# Tuning a minibinder against an iron-molybdenum cofactor biosynthesis protein

The target is a dinitrogenase iron-molybdenum cofactor biosynthesis domain-containing protein from Spirochaetales, or possibly one domain of it: MADKEKTVESSPSKYRVAVASTDGESVNIHYGKSNLFYIYYVDDETGYDLVEKRSVTPVCQDGSHVKSDMEESVKQFKDCKYVVASRIGAGALQALTSSGIISMELPGSIDDAILKVWKYNRVQGLFSNLQSE

The starting minibinder has 68 residues: SQEPRDDGFTISDFEIFFRMFAKRLNPSQREVMREALEEFRREYPGGPVPIDEFEAFFEEVVRRMRSQ

Computed backbone of the complex, before any changes:
Amino acid sequence: MADKEKTVESSPSKYRVAVASTDGESVNIHYGKSNLFYIYYVDDETGYDLVEKRSVTPVCQDGSHVKSDMEESVKQFKDCKYVVASRIGAGALQALTSSGIISMELPGSIDDAILKVWKYNRVQGLFSNLQSE
Amino acid sequence: SQEPRDDGFTISDFEIFFRMFAKRLNPSQREVMREALEEFRREYPGGPVPIDEFEAFFEEVVRRMRSQ
């Protein structure tokens, strides 16, 4: 009996969401200004849990805005399917998208944001089938 | 540990999703999606739609877009 489930890091029903937040309750800060992301594991069957508080270096510190800094910044979220913040600038959006990470601007409570991510994730699969043609 | 509170899909949810999908649609597909939003408003004026019912509705919208 071999265990063949070695690749489940993100899947249609199980995935991680990184949320930019200063207080762990609200989506209240811009992606590029946040030094703290709350990482949630979402399972369509069982709900969601906070699994990590991830400290990061803000991409917009001390006026250093080179493109390579942005690309390095998004690598911190390669285990995440979604990144959520109150605002996400065009450079960050492009870098996250290029890394296969879906970004959403969802200011408000984290609980409401996770619910919207979950609803979006359910219909995203239907839309992706349209593109596979 | 929290479980999602599933009250169904609302018009607000669909409006957010339309904005995200529109970035990847051609003009004909955007029109299909806009019409679908108006159909959703007419058919479900009283509030949230159960998840399964919304997914069936959205599958039909996707089929319409494929014919564009």

The site centers on a helical stretch of the target, where W118, Y120, V123, L126 and F127 offer nonpolar surface among the positively charged K116, K119 and R122. Binder helices 1 and 3 lie against it, while the N-terminal loop reaches target G47, Y48 and D49.

All structures and binding outcomes here are computed predictions, with no affinity measurements behind them. Each candidate changes binder residues in the baseline, the best design so far, and is compared with it.

## D6S/F17P/E55T

Loop residue D6 has no regular partner. F17, in helix 1, rests against target K119, Y120 and V123, and E55, in helix 3, forms a salt bridge with target R122.

Computed binding goes down sharply, and the baseline stays. The binder can no longer be placed reliably. Proline may disrupt helix 1, though its effect cannot be separated from the other changes.

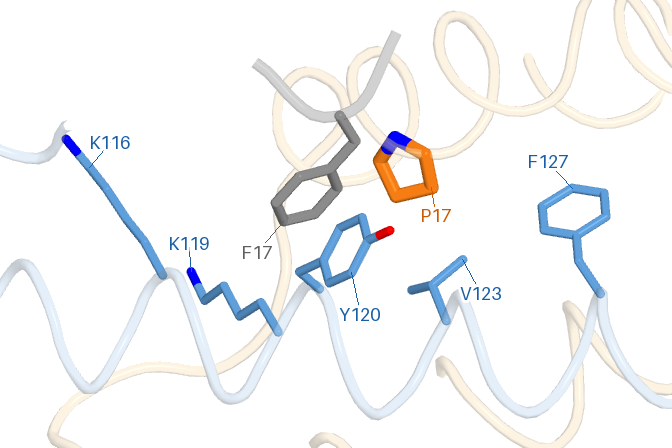
F17P near target K119, Y120 and V123, with the old side chain gray, the new one orange and target residues blue. These views use one predicted model apiece and draw its polar contacts as dashes; the discussion ignores those that don't recur across predictions.

## S1P

At the binder's N-terminus, S1 hydrogen-bonds to target D49.

Proline leaves predicted affinity about the same and is not adopted. It makes no lasting contact, suggesting that the terminal hydrogen bond contributes little.

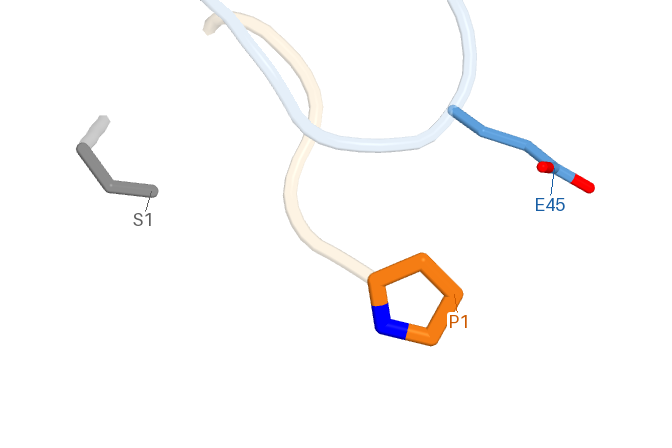
S1P near target E45, with the old binder superimposed on the new pose.

## P4M/F54M

P4, in the N-terminal loop, touches target G47 and Y48. F54, in helix 3, sits against target V123.

The pair is expected to enhance affinity and joins the baseline. M4 keeps proline's partners and also reaches target L115 and W118, while M54 only grazes target K119 and V123. A long, flexible side chain at position 4 plausibly covers more nonpolar surface, but neither change is tested alone.

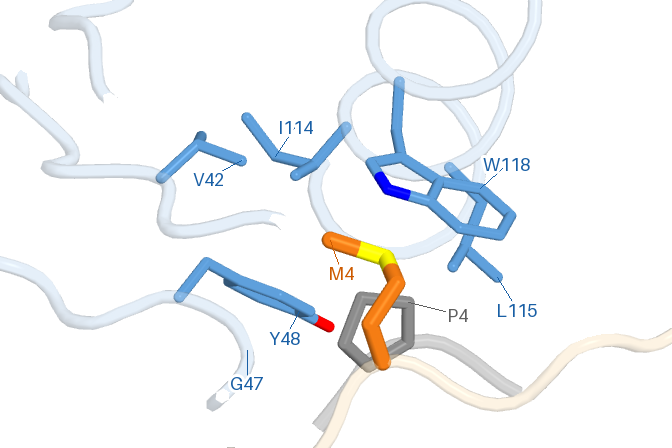
P4M among target G47, Y48, L115 and W118.

## D13T/F17E

In helix 1, D13 forms salt bridges with target K116 and K119, while F17 leans on target K119 and Y120.

This candidate is predicted to weaken binding greatly and is dropped. No dependable bound arrangement emerges. Removing both the salt bridges and the neighboring aromatic ring probably leaves helix 1 poorly anchored.

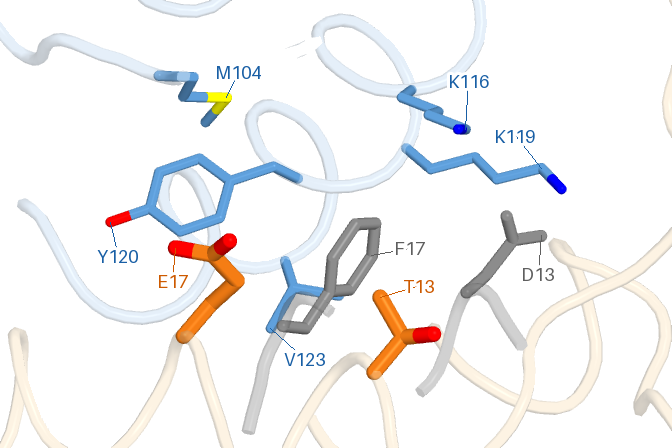
D13T and F17E beside target K116, K119 and Y120.

## L25M/P45A/I51V

Of the two loop residues, L25 brushes target F127 and L130, and P45 has no consistent contact. I51, in helix 3, meets target W118, K119 and R122.

Computed binding holds roughly level, so the baseline stands. M25 settles against target F127, and V51 retains target W118 and R122. These modest swaps may be individually neutral or may offset one another.

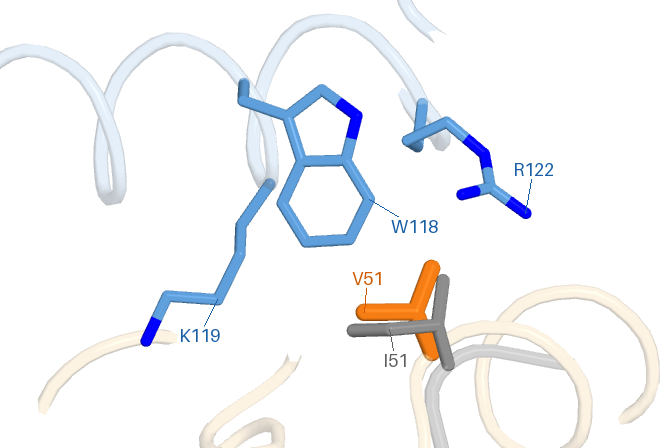
I51V near target W118, K119 and R122.

## F21L/I51V

F21, in helix 1, lies against target Y120, Q124 and F127. I51 again starts beside target W118, K119 and R122.

Computed binding goes up, and both changes carry forward. L21 keeps the same partners, V51 lets go of target K119, and binder D6 gains contact with target W118. Leucine may fit more easily between the target's aromatic rings, although valine could contribute too.

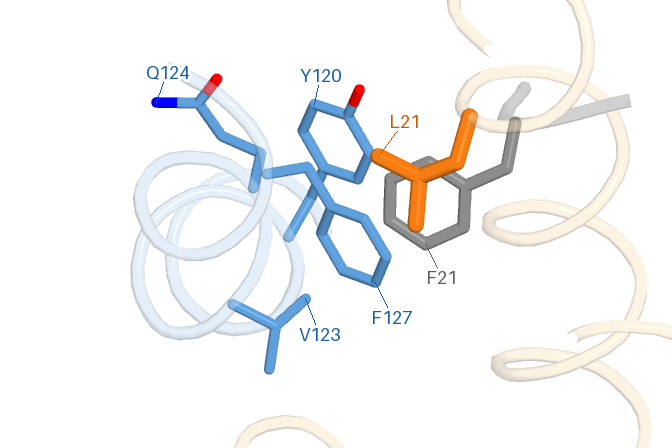
F21L among target Y120, Q124 and F127.

## M20W/V51Q

M20 reaches from helix 1 to target M104 and Y120, while V51 touches target W118 and R122.

The changes are expected to reduce affinity substantially and are discarded. W20 touches target M104 and E105 but leaves Y120, and Q51 loses target W118. Binder D52 also loses its salt bridge to target R122. Excess bulk at 20 and polarity at 51 are both plausible causes.

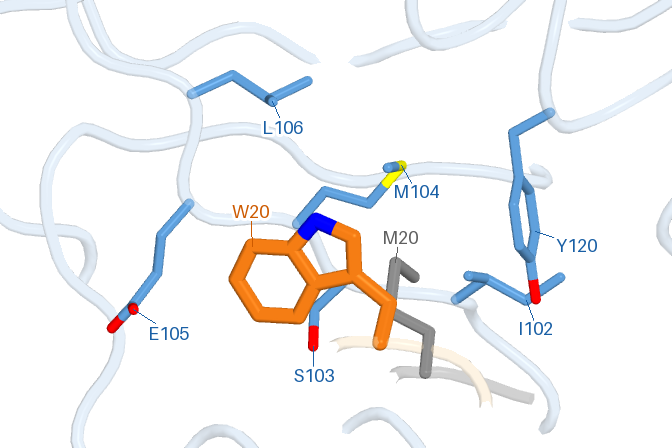
M20W near target M104, E105 and Y120.

## F9E/L21I

Loop residue F9 rests on target K119 and V123, and L21 contacts target Y120, Q124 and F127.

Computed binding goes down, leaving the baseline in place. E9 finds no stable partner despite the positive charges nearby, I21 loses target Q124, and binder D6 and V51 lose target W118. The cost may come from this wider rearrangement.

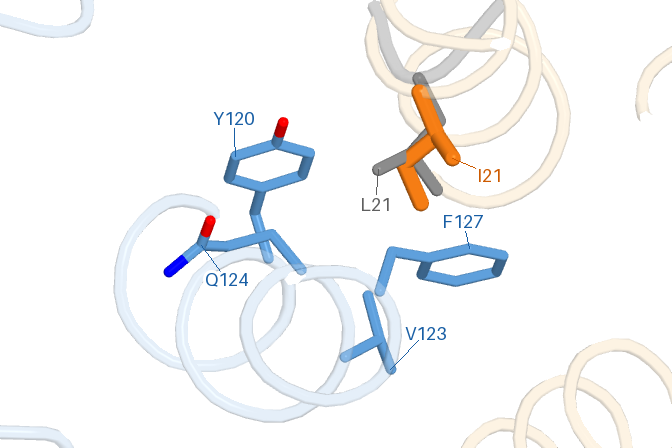
L21I beside target Y120, Q124 and F127.

## F9Y

This change adds a hydroxyl to the ring that touches target K119 and V123.

Tyrosine is predicted to weaken binding and is not kept. It hydrogen-bonds to the backbone of target K119 but leaves V123. Binder S1 and D52 also lose their links to target D49 and R122, respectively. The new bond apparently does not repay those losses.

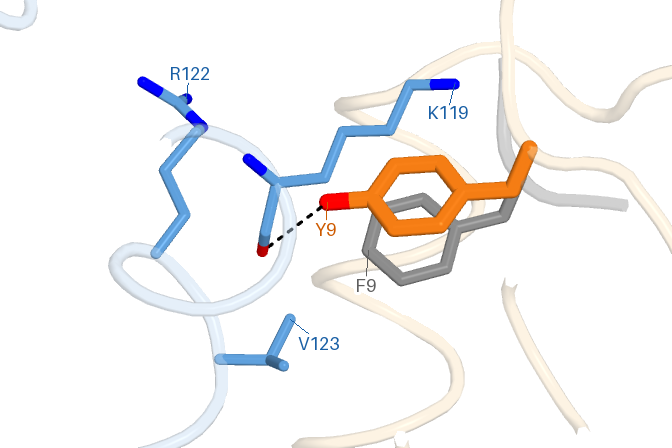
F9Y near target K119, R122 and V123.

## D13Q/F17I/F58Y

D13 pairs with target K116 and K119, and F17 touches both lysines and target Y120. F58, in helix 3, covers target V123 and F127.

Computed binding drops steeply, so the baseline remains. Q13 trades the salt bridges for a hydrogen bond to target K119, I17 contacts target Y120 and V123, and Y58 keeps its partners. A looser hold on the lysines is a likely contributor.

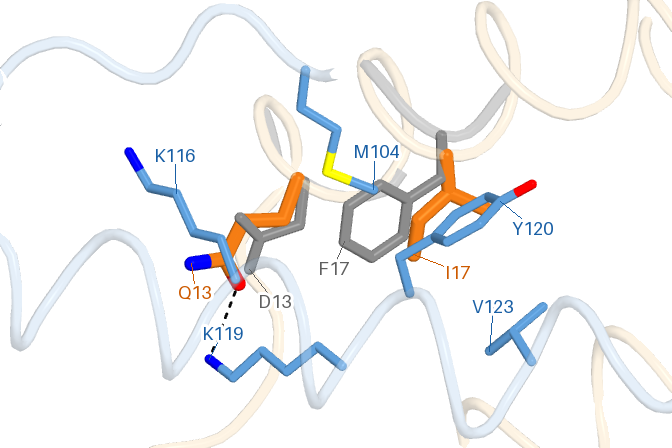
D13Q and F17I facing target K116, K119, Y120 and V123.

## M20Y/L25N

M20 sits against target M104 and Y120, while L25 skims target F127 and L130.

Predicted binding weakens markedly, and the candidate is set aside. Y20 retains its partners and adds hydrogen bonds involving target E105 and Y120, while N25 disengages. Position 20 may tolerate large rings poorly, but the contacts do not clearly explain so large a loss.

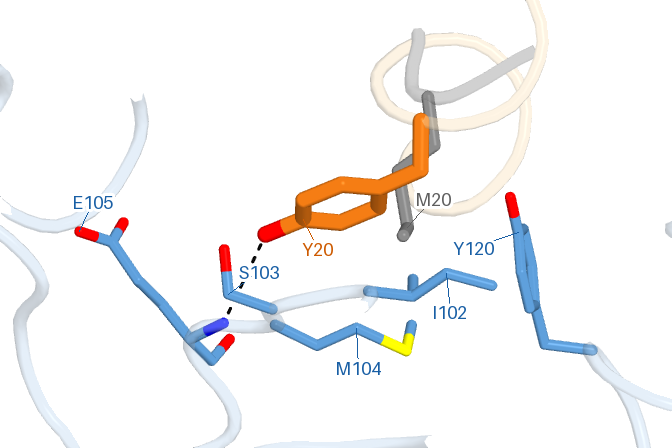
M20Y beside target M104, E105 and Y120.

## F9T

A small polar side chain replaces the loop phenylalanine lying on target K119 and V123.

Threonine is predicted to strengthen binding and enters the baseline. T9 makes only glancing contact with target K119, while binder M54 now rests against that lysine. A compact, uncharged residue may let its neighbors settle in a way that phenylalanine, tyrosine and glutamate do not.

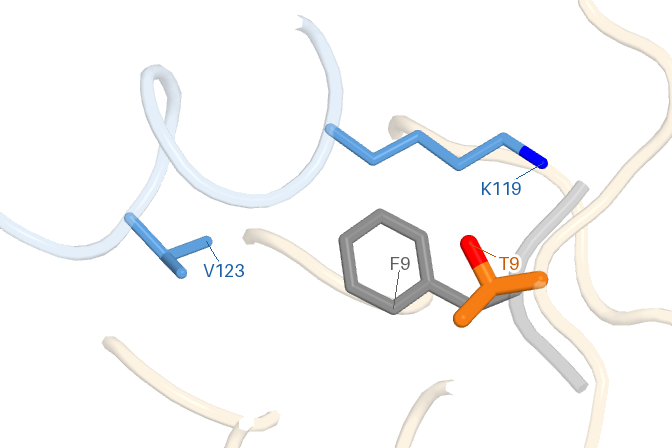
F9T near target K119 and V123.

## M33W

From helix 2, M33 contacts target F127.

Tryptophan is expected to reduce affinity, so methionine stays. W33 has no persistent target contact, and binder R24 loses a hydrogen bond to target Q124. The rigid ring probably cannot fit where methionine reaches.

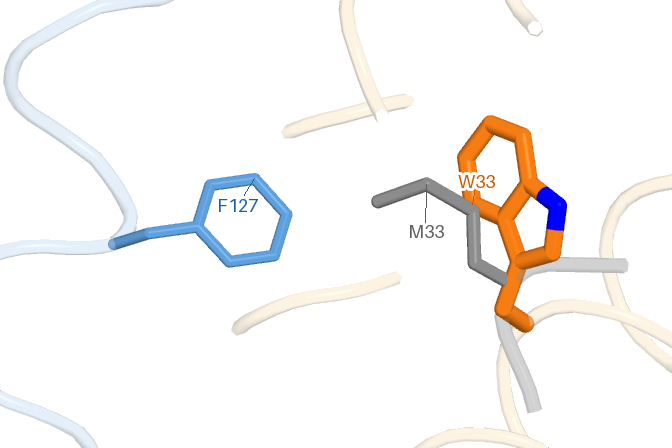
M33W near target F127.

## L21K/R24K/V51A

L21 touches target Y120 and F127. R24, also in helix 1, hydrogen-bonds to the side chain and backbone of target Q124. V51 meets target W118 and R122.

Computed binding falls far below the baseline, and nothing is kept. K21 hydrogen-bonds to target Y120 and Q124, K24 shifts to target Q131, and A51 loses target W118. Placing a charge between aromatic rings and shortening residue 51 may both be costly.

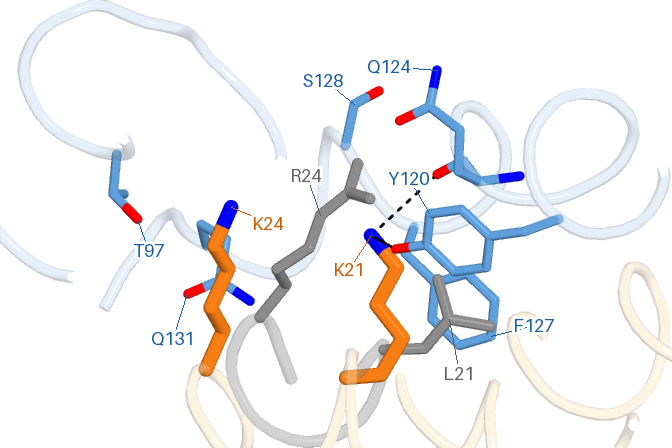
L21K and R24K among target Y120, Q124, F127 and Q131.

## L25A/E55L

L25 lightly touches target F127 and L130, and E55 forms its salt bridge with target R122.

Expected affinity is essentially unchanged, and the baseline holds. A25 loses contact, while L55 lies against target R122 and V123. That nonpolar contact, or a new salt bridge from binder R5 to target D112, may compensate for the lost charge pair.

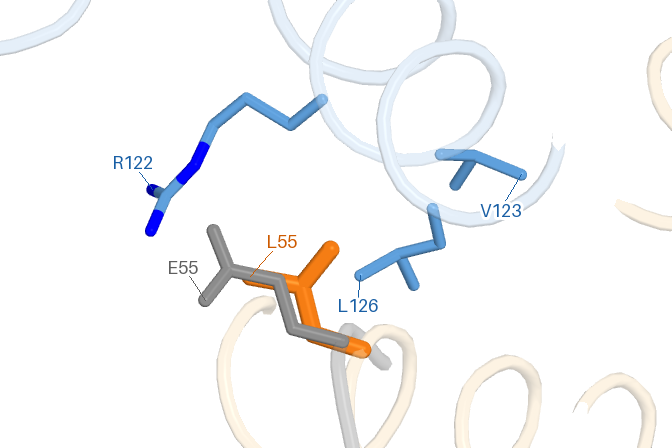
E55L beside target R122, V123 and L126.

## N26T/R41A/M65I

Loop residue N26 touches target E133, and R41, in helix 2, has no regular target partner. M65, in helix 3, contacts target F127 and L130.

Together the changes are predicted to strengthen binding, and they carry forward. Neither T26 nor A41 engages the target consistently. I65 keeps only target L130, which binder R66 now touches too. These contacts offer no clear explanation for the gain.

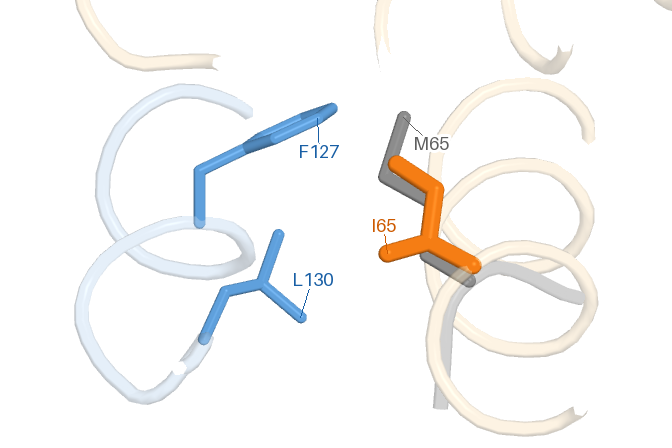
M65I near target F127 and L130.

## E3R

E3, in the N-terminal loop, only brushes target T46, G47 and Y48.

Reversing its charge leaves computed binding about where it was, so glutamate remains. R3 makes the same faint contacts, suggesting that this position is peripheral.

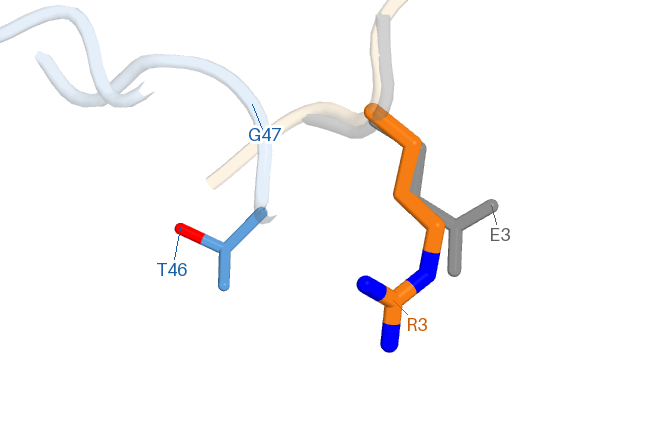
E3R near target T46 and G47.

## The resulting design

The best design overall carries P4M/F9T/F21L/N26T/R41A/I51V/F54M/M65I: SQEMRDDGTTISDFEIFFRMLAKRLTPSQREVMREALEEFAREYPGGPVPVDEMEAFFEEVVRRIRSQ

It is predicted to bind far more strongly than the starting design, and its interface is modelled with confidence.

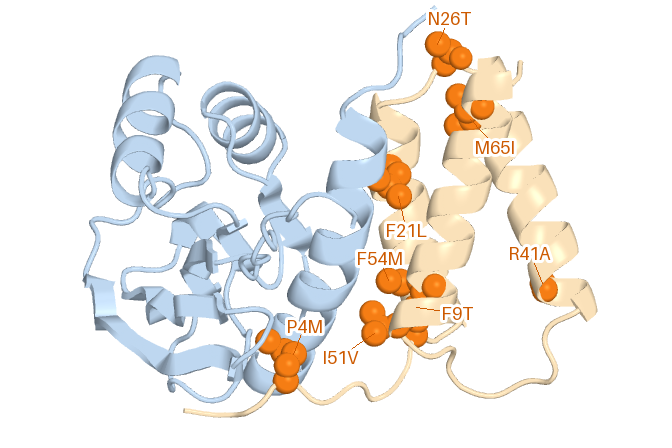
The final complex, with the target pale blue, the binder pale orange and side chains that differ from the start as orange spheres.

## What this target wants

The predictions favor nonpolar side chains along the target's helix, bordered by acids. In binder helix 1, that means D13 facing target K116 and K119, aromatic F17 and flexible M20 around target Y120, and L21 between target Y120 and F127. Binder M33, F58 and V62 also gather around target F127, while M4 and V51 cover target W118. Binder D52 and E55 pair with target R122, though E55 appears replaceable. At position 9, small, neutral threonine fares best among the residues tried.

The predictions disfavor tyrosine at 9 and tryptophan at 33, each tested alone. With less certainty, because the changes come in groups, they also argue against removing the acid at 13 or the ring at 17, putting large rings at 20 or a charge at 21, and using alanine or glutamine at 51. Extra hydrogen bonds repeatedly accompany weaker computed binding, so they seem a poor trade for a close fit.